Side-chain replacements in an antibody Fv designed against a DUF6894 protein

The target was a DUF6894 domain-containing protein from the Rhizobium/Agrobacterium group.

Target sequence, whose residues carry no prefix: MPHFYFHLATNGVVERDAEGIAFDTLEAAKLDAESSLFEMASEALARGKKPDVRSIDITDSAGTILAKVVLDQAG

Starting Fv, with heavy (H:) and light (L:) chains each numbered sequentially: VH: EVQLVESGGGLVKPGGSLRLSCAASGFTLGIREMNWVRQAPGKGLEWVGRIDSKSNGSPTDYAAPVKGRFTISRDDSKNTLYLQMNSLKSEDTAVYYCTTLMYDLFRKEFESYWGQGTLVTVSS VL: QSVLTQPPSVSGAPGQRVTISCTGSSSNIGGGFNVYWYQQLPGTAPKLIIYGDKPASSGVPDRFSASKSGPSASLAITGLQAEDEADYYCQSTDLSLGNGEVFGTGTKVTVL

Co-folded model of the target and the binder:
């Protein structure tokens, strides 16, 4: 199972993920990253706050960017 | 792996100043809201203030008893949070904690992280 | 002066159920904000155990649960154990402070 690294990216600042998460496919990793951004946004709203983290860069272990996932608040 | 370490506490006379530091490791301080919380000896928890993430423009908010006397700032290059305390009063005597909420990407739930606290004593 | 009111103490024998109330107002819990529950063992920093009705990621035993209704919230501990002896604080956002934070007055849980 390949490891995907979820780097939290916002306003020119990146928090790098050194541990990674195993997924069967990149598509599974992208769905998981979308869900995580949604959960973080939902919890911020439950505190009357704006979301802090709004995007995740998904890389392989070498740091190659495989996808960029952005929070979509169309609602 | 995630760690917050407060420092800079000590004994200070009323009217004095002190600067507290909160060094973060294992995560990036500037991408999330950071809070200062204090606890007077034998008393409960009291929110002091916060600095918001860079993505939200890093606004600060303060509890009424400290507004105008305390200033929260962040140095992203050192991954360090600061609390500048001026015009200190005896009622500011407390252990000061820095704290944050972080989403655990693996467990899909939030967790709070706190430092060990640093004691500030304001006494003649 | 916003504060969440908690009983100063509650006690129970091992295996019993205790509840901790947290009473706020329309400017905080009653405004629909989540309630956060912290456990503080003597000489240590607080630890989040529940936010809303969900456990913190480090986990909490199934015997801990929380609920809220209107301006009030409740933490329940069933099957009380010696290691549950601690101070407990609720917390919520408060509109009257420009969305600042308020903590409860704190409750000491004693295991008899």
């Amino acid at each position: 199972m390949p490891h995907f690294y979820f780097h939290l990216a916002t306003n020119g600042v990146v928090e790098r993920d050194a541990e990674g998460i195993a997924f069967d496919t990149l598509e599974a990793a992208k769905l998981d990253a979308e869900s995580s951004l949604f959960e973080m946004a939902s919890e911020a709203l439950a505190r009357g706050k704006k979301p802090d983290v709004r995007s995740i860069d998904i890389t392989d272990s070498a740091g190659t960017i495989l996808a960029k996932v952005v929070l979509d608040q169309a609602g | 792996e995630v760690q917050l370490v407060e420092s800079g506490g000590g004994l200070v006379k009323p009217g004095g100043s002190l600067r507290l530091s909160c060094a973060a490791s294992g995560f990036t301080l500037g991408i999330r809201e950071m809070n200062w919380v204090r606890q007077a000896p034998g008393k409960g928890l009291e929110w002091v203030g916060r600095i918001d993430s860079k993505s939200n423009g890093s606004p600060t908010d303060y509890a009424a008893p400290v507004k105008g006397r305390f200033t929260i700032s962040r140095d992203d290059s050192k991954n360090t949070l600061y609390l500048q305390m001026n015009s200190l009063k005896s009622e500011d005597t407390a252990v000061y904690y820095c704290t944050t909420l972080m989403y655990d990407l693996f467990r899909k739930e939030f967790e709070s992280y706190w430092g060990q606290g640093t004691l500030v004593t304001v006494s003649s | 002066q916003s504060v969440l009111t908690q009983p100063p103490s509650v006690s129970g024998a091992p295996g019993q159920r205790v509840t901790i109330s947290c009473t706020g107002s329309s400017s905080n819990i009653g405004g629909g904000f989540n309630v956060y529950w912290y456990q503080q063992l003597p000489g240590t920093a607080p630890k989040l155990i529940i936010y809303g009705d969900k456990p913190a990621s480090s986990g909490v035993p199934d015997r801990f649960s929380a609920s809220k209704s209107g301006p009030s919230a409740s933490l329940a501990i069933t099957g009380l154990q010696a290691e549950d002896e601690a101070d407990y604080y609720c917390q919520s956002t408060d509109l009257s402070l420009g969305n600042g934070e308020v903590f409860g007055t704190g409750t000491k849980v004693t295991v008899l």

All structures and effects on binding described here were predicted by computer, and none was measured.

The first candidate combined H:I31M and L:Y36F, and it ranked higher than the starting design. In CDR-H1, H:Ile31 had rested against the target's strand residues Leu8, Thr10, Val13 and Glu15. The longer, more flexible methionine kept these and also reached Ala9. In CDR-L1, phenylalanine stayed against Arg47 but gave up the tyrosine's hydrogen bond to Glu43. Meanwhile, H:Glu33 switched its salt bridge from Arg47 to Lys49. Fuller coverage of the strands may have helped, although neither replacement was tested alone. This candidate became the template, the design on which further replacements were made.

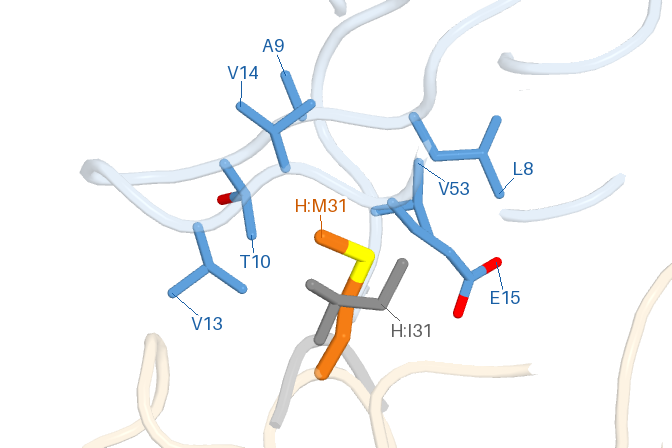
H:I31M beside Leu8, Ala9, Thr10, Val13 and Glu15, with the old side chain gray, the new one orange and target residues blue. The close-ups each come from a single predicted structure, whose polar contacts are dashed; the description keeps to bonds found in a majority of the models.

With H:R32Y and L:F36K, binding was predicted to weaken greatly. H:Arg32 in CDR-H1 had formed a salt bridge with Glu15, whereas tyrosine offered a neutral hydrogen bond and surface contact. L:Lys36 gained a salt bridge to Glu43, but put a positive charge beside Arg47, where an aromatic ring had been. Repulsion may have outweighed the new ion pair. The template was kept.

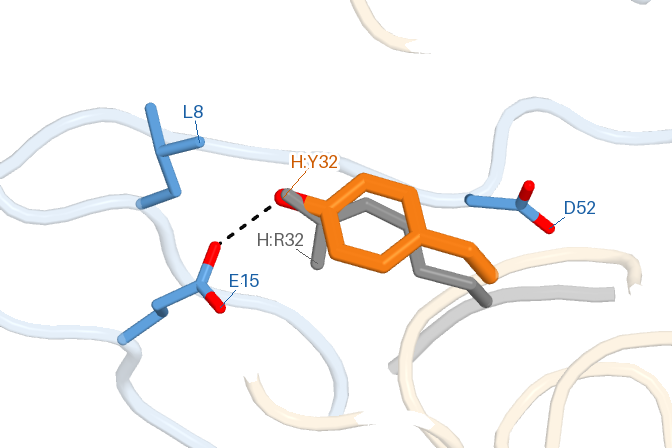
H:R32Y with target Leu8, Glu15 and Asp52.

A candidate carrying H:N56D, H:L105F and L:F36M ranked far lower. H:Asn56 in CDR-H2 had touched Lys50 and hydrogen-bonded to Arg54. Aspartate made a salt bridge with Arg54, but also sat near the target's negative Asp52. In CDR-H3, H:Phe105 extended the leucine's contacts with Phe6 and Leu8 to Ser36, Met40 and Ile56, while L:Met36 remained against Arg47. The broader contact did not rescue the combination, perhaps because of the charge conflict, and it was set aside.

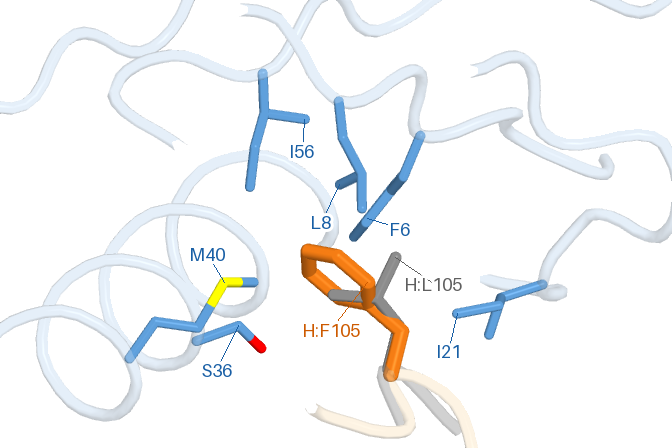
H:L105F among target Phe6, Leu8, Ser36, Met40 and Ile56.

The pair H:F110L and L:G100Y was expected to give a much weaker binder. H:Phe110 in CDR-H3 had lain against Met40 and Glu43 on the target helix, and L:Gly100 in CDR-L3 had only grazed Lys49. The candidate could not be placed reliably on the target, so its new contacts were unknown. Losing a flat ring or crowding a glycine site could each have contributed. Neither replacement was retained.

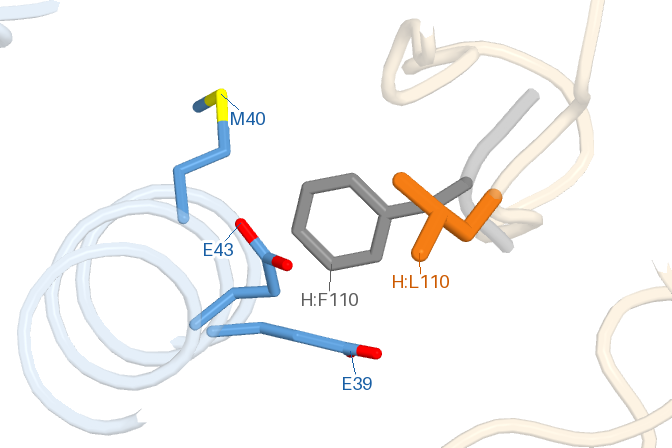
H:F110L near target Glu39, Met40 and Glu43.

Next came H:K108R with H:F110K, both in CDR-H3, and the design was predicted to bind far more weakly. H:Lys108 had made a salt bridge to Asp32 and a hydrogen bond to Ser36. Arginine preserved the charge with a bulkier end group, while lysine at H:110 put a charge in place of the ring that had covered nonpolar Met40. No trustworthy complex emerged to separate these effects, and the template stood.

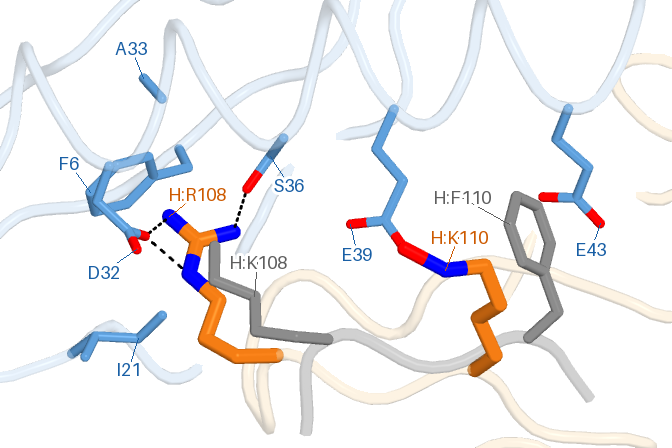
H:K108R and H:F110K with target Asp32, Ser36, Glu39 and Glu43.

Introducing H:L101K, H:L105S and L:F33I lowered the ranking sharply. In the template, H:Leu101 of CDR-H3 and L:Phe33 of CDR-L1 both leaned on Arg47, with the latter also touching Gly48, and H:Leu105 met Phe6 and Leu8. The new binding position was uncertain. Lysine beside an arginine and a small polar serine beside hydrophobic residues were both plausible liabilities. The candidate was dropped.

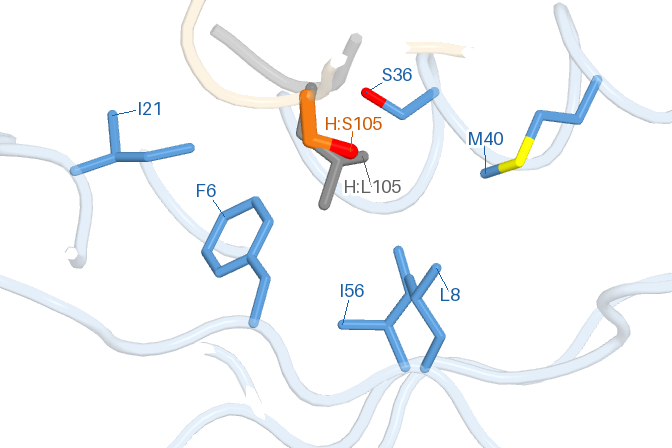
H:L105S, overlaid on the template's pose, with target Phe6, Leu8, Met40 and Ile56.

H:Y103I together with L:K54R was predicted to weaken binding severely. H:Tyr103 in CDR-H3 had stretched along the helix over Ser36, Glu39 and Met40, and L:Lys54 in CDR-L2 had paired with Glu39. Isoleucine lacks the tyrosine's reach and broad face, making it a likelier cause than the charge-preserving arginine, but the modelled complex was too uncertain to confirm this. The template did not change.

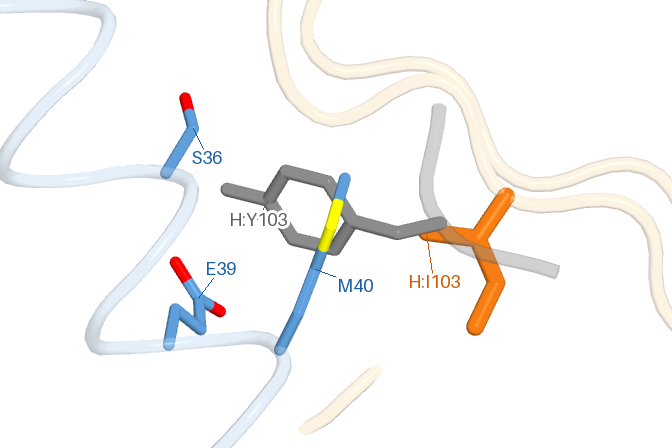
H:Y103I beside target Ser36, Glu39 and Met40.

The candidate with H:E33K and H:D52Y ranked far below the template and was discarded. H:Glu33 in CDR-H1 had formed a salt bridge with Lys49 and a backbone hydrogen bond to the target's Asp52. The binder's own H:Asp52, in CDR-H2, lay close to that same aspartate. Tyrosine removed this apparent repulsion, but the pair also stripped negative charge from a region facing Arg47 and Lys49, which may explain why no dependable binding arrangement was found.

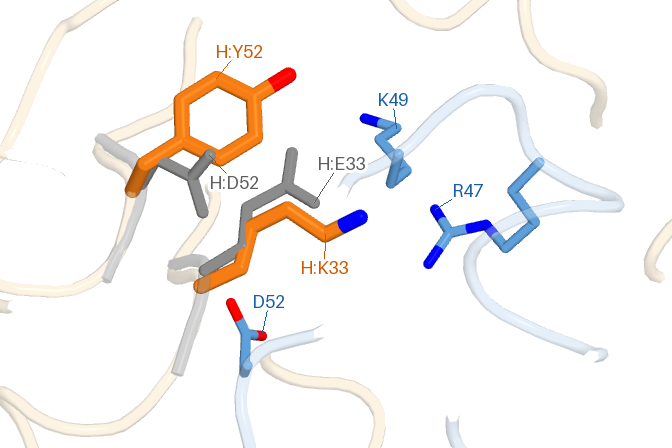
H:E33K and H:D52Y, overlaid on the template's pose, with target Arg47, Lys49 and Asp52.

A much weaker binder was expected from H:S55A, H:F110Q and L:N34A. In CDR-H2, H:Ala55 touched Asn11 as serine had. H:Gln110 lost the ring's contact with Met40 and only brushed Glu43. In CDR-L1, L:Ala34 held on to Ala46, including a hydrogen bond between backbones, but could not replace the asparagine's bond to Glu43. H:Thr28 also let go of Glu15. A looser grip on the helix was a reasonable explanation, and the template remained.

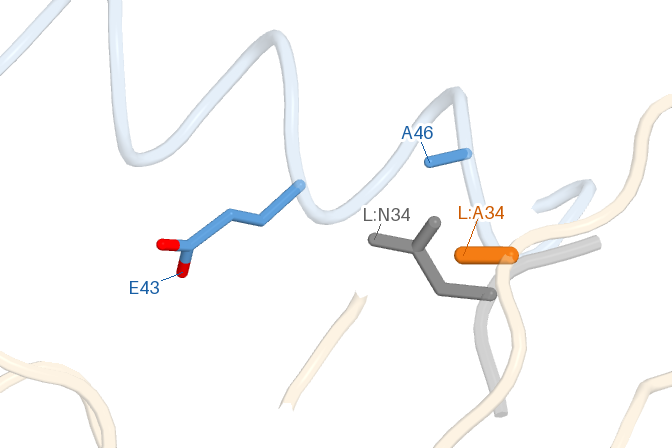
L:N34A next to target Glu43 and Ala46.

Combining H:R32Q and H:N56E gave a far lower ranking. H:Gln32 made no lasting contact in place of the salt bridge to Glu15. H:Glu56 lost the asparagine's contacts with Lys50 and Arg54 and brought negative charge near the target's Asp52, while H:Met31 slipped off Leu8 and Ala9. Both acidic residues tried at H:56 had thus met the same charge conflict, suggesting that a neutral group suited the site better. These replacements were not adopted.

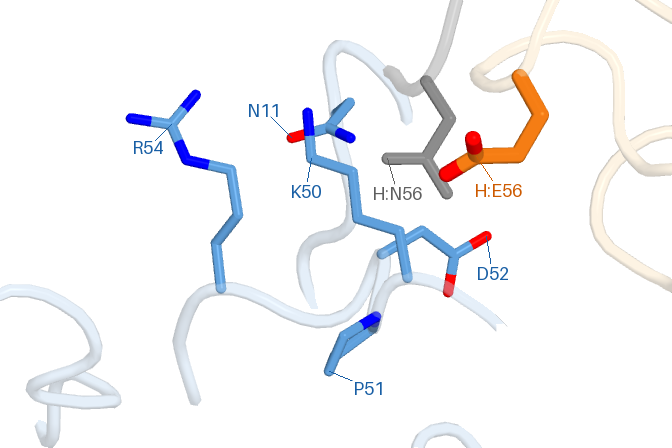
H:N56E with target Lys50, Pro51, Asp52 and Arg54.

With H:F27R and H:E33N in CDR-H1, the design was predicted to bind much more weakly. H:Phe27 had made only glancing contact with Glu15, but a phenylalanine here commonly supports the loop's shape. Asparagine at H:33 lacked the charge needed for the salt bridge to Lys49. Either change might have mattered, since the candidate had no well-defined position on the target. It went no further.

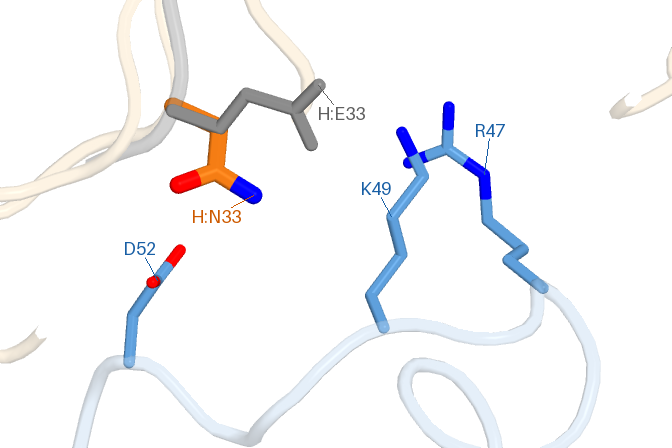
H:E33N, overlaid on the template's pose, with target Arg47, Lys49 and Asp52.

H:T28H, H:R32N and L:G100W together ranked about level with the template, which was kept. H:His28 in CDR-H1 preserved the threonine's contact and backbone bond with Glu15, added a side-chain hydrogen bond to it and reached Val13. H:Asn32 gave up the Glu15 salt bridge and just grazed Arg54, while L:Trp100 had no persistent partner. That salt bridge was therefore dispensable in this setting, perhaps because histidine compensated. The tolerance of tryptophan also made H:F110L the likelier problem in its earlier pairing with L:G100Y.

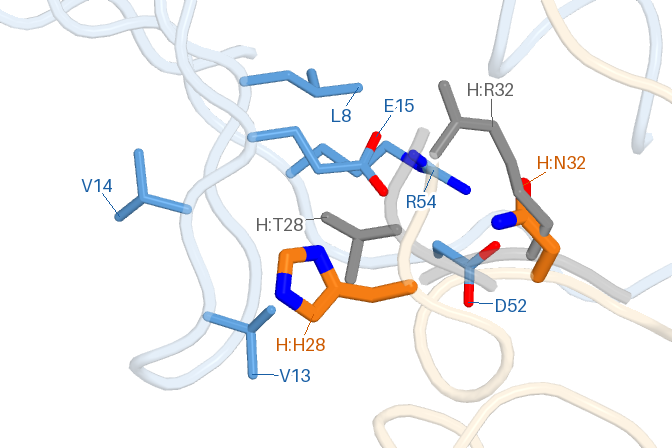
H:T28H and H:R32N with target Val13, Glu15 and Arg54.

The CDR-H3 replacements H:L105M, H:F106K and H:F110Y were predicted to strengthen binding. H:Met105 kept Phe6 and traded Leu8 for Ser36 and Ile56. H:Phe106 had lacked a consistent partner, whereas lysine formed a salt bridge with Glu19 and lay against Ile21 in a target loop. H:Tyr110 preserved the aromatic contact with Met40 and Glu43. The gain plausibly came from adding an ion pair while keeping the nonpolar contacts, though no replacement could be credited alone. This candidate became the template.

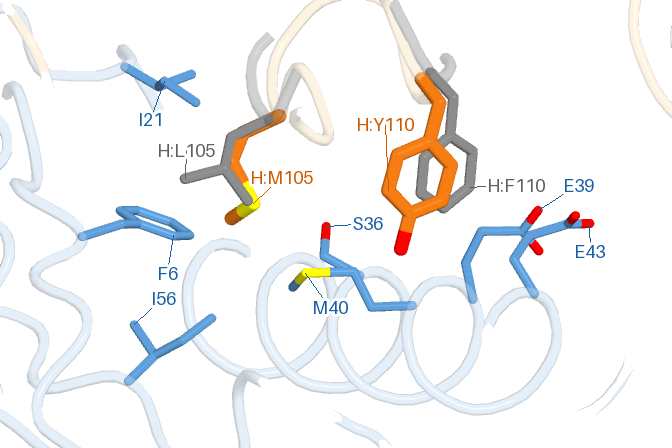
H:L105M and H:F110Y with target Phe6, Ser36, Met40, Glu43 and Ile56.

Against this template, H:T28E, H:S55A and L:F33K ranked far lower. H:Glu28 lost the threonine's hold on Glu15, as might be expected between two acids. H:Ala55 kept Asn11 but lost Thr10 and the serine's hydrogen bond to the backbone of the target's Asp52. L:Lys33 exchanged the ring's contacts with Arg47 and Gly48 for a hydrogen bond to the Ala46 backbone. H:Met31 also left Leu8, and the set was not carried forward.

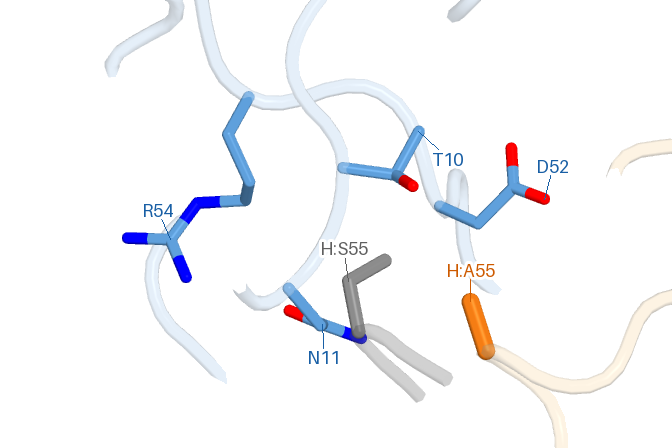
H:S55A with target Thr10, Asn11, Asp52 and Arg54.

The candidate with H:L29F, H:S55A and L:F33K was predicted to bind more tightly, and it became the template. H:Ala55 now nestled against Thr10 and Val13 and hydrogen-bonded to Asn11 through its backbone. L:Lys33 touched Ala46 and bonded to its backbone, and H:Thr28 gained a hydrogen bond to Glu15. This candidate differed from the previous one only at H:28 and H:29, so keeping threonine, adding phenylalanine or both accounted for the reversal. Neither leucine nor phenylalanine at H:29 consistently touched the target, so any benefit there was presumably indirect, through the shape of CDR-H1.

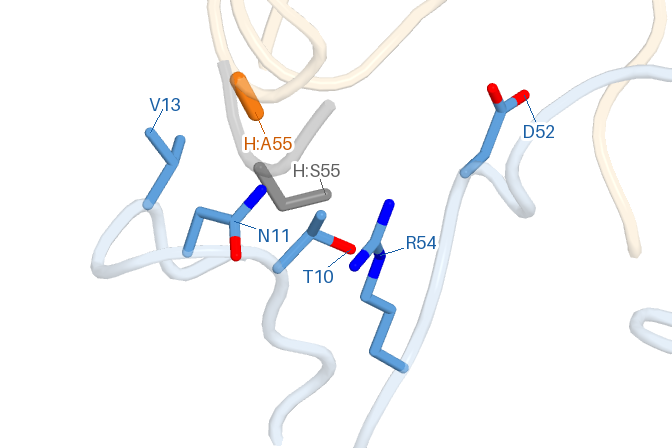
H:S55A with target Thr10, Asn11 and Val13.

H:N56Q, H:K106D and H:Y110L together were expected to make a far weaker binder. H:Asn56 had touched Lys50 and bonded to Arg54 and the Pro51 backbone, a geometry that the longer glutamine might not reproduce. H:Asp106 reversed the charge that had paired with Glu19, and H:Leu110 removed the ring from Met40 and Glu43. These remained inferences because the complex could not be modelled with confidence. The template was retained.

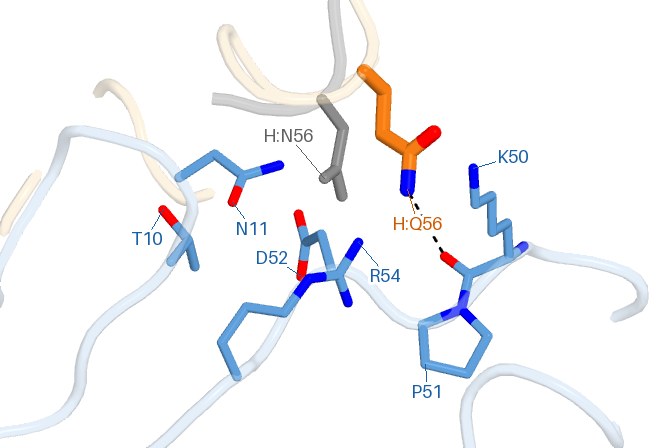
H:N56Q near target Lys50, Pro51, Asp52 and Arg54.

The combination of H:E33W, H:N56I and L:N34Y ranked much lower and was not kept. The Fv settled on the target in a different pose. H:Trp33 made a backbone hydrogen bond to Glu43 in place of the Lys49 salt bridge, H:Ile56 moved from the Lys50 loop to Glu43 and Ala44, and L:Tyr34 lost the asparagine's bond to Glu43 without finding a stable partner. Removing these polar anchors together probably cost the original orientation.

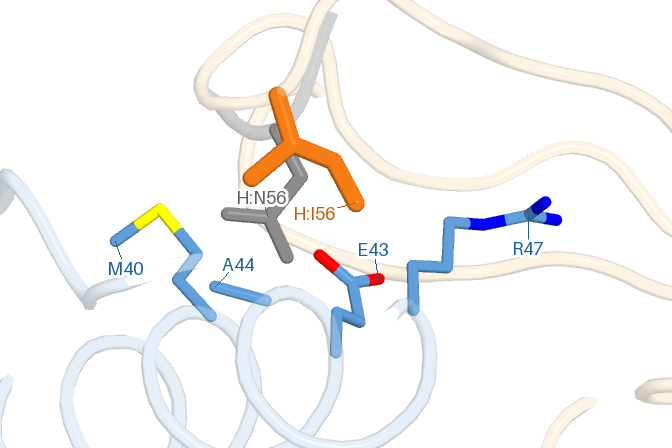
H:N56I with target Met40, Glu43, Ala44 and Arg47, the template overlaid on the new pose.

The best design overall carried H:L29F, H:I31M, H:S55A, H:L105M, H:F106K, H:F110Y, L:F33K and L:Y36F. It ranked far higher than the starting Fv, and its interface was predicted with confidence.

Final sequence: VH: EVQLVESGGGLVKPGGSLRLSCAASGFTFGMREMNWVRQAPGKGLEWVGRIDSKANGSPTDYAAPVKGRFTISRDDSKNTLYLQMNSLKSEDTAVYYCTTLMYDMKRKEYESYWGQGTLVTVSS VL: QSVLTQPPSVSGAPGQRVTISCTGSSSNIGGGKNVFWYQQLPGTAPKLIIYGDKPASSGVPDRFSASKSGPSASLAITGLQAEDEADYYCQSTDLSLGNGEVFGTGTKVTVL

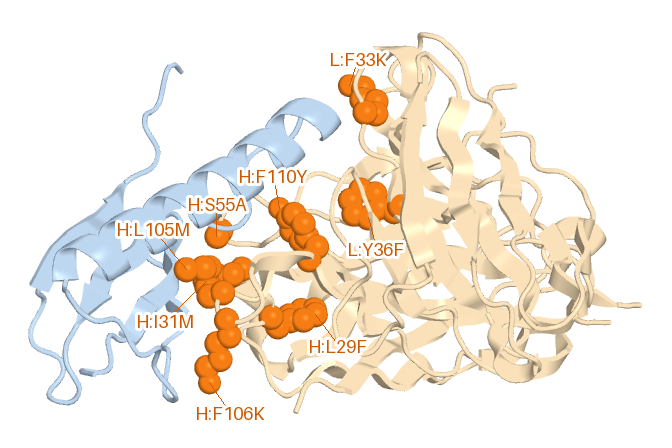
The final complex, with the target pale blue, the binder pale orange and side chains that differ from the start as orange spheres.

The predictions favored a binder that covered the target helix with aromatic rings, using tyrosine at H:103 and phenylalanine or tyrosine at H:110 around Met40, with phenylalanine at L:36 against Arg47. On the strands, they favored flexible, nonpolar methionines at H:31 and H:105, and threonine at H:28 to hydrogen-bond with Glu15. Alanine at H:55 and lysine at L:33 suited the interface only in the right company.

Around these contacts, the preferred charges complemented the target. H:Lys106 met Glu19, H:Lys108 met Asp32, L:Lys54 met Glu39 and H:Arg32 met Glu15, although that last pair could be spared in one setting. Opposite the basic residues, H:Glu33 and H:Asp52 met Lys49, and L:Glu101 met Arg47. Short, neutral asparagines at H:56 and L:34 supplied hydrogen bonds to the Pro51 and Arg54 region and to Glu43, respectively.

Because replacements were always tested in groups, the warnings apply to patterns more than to single residues. The predictions disfavored losing the ring at H:103 or H:110, replacing H:Glu33 or either asparagine, placing an acid at H:28 or H:56 near the target's own acids, and adding positive charge at L:36 or H:101 beside Arg47.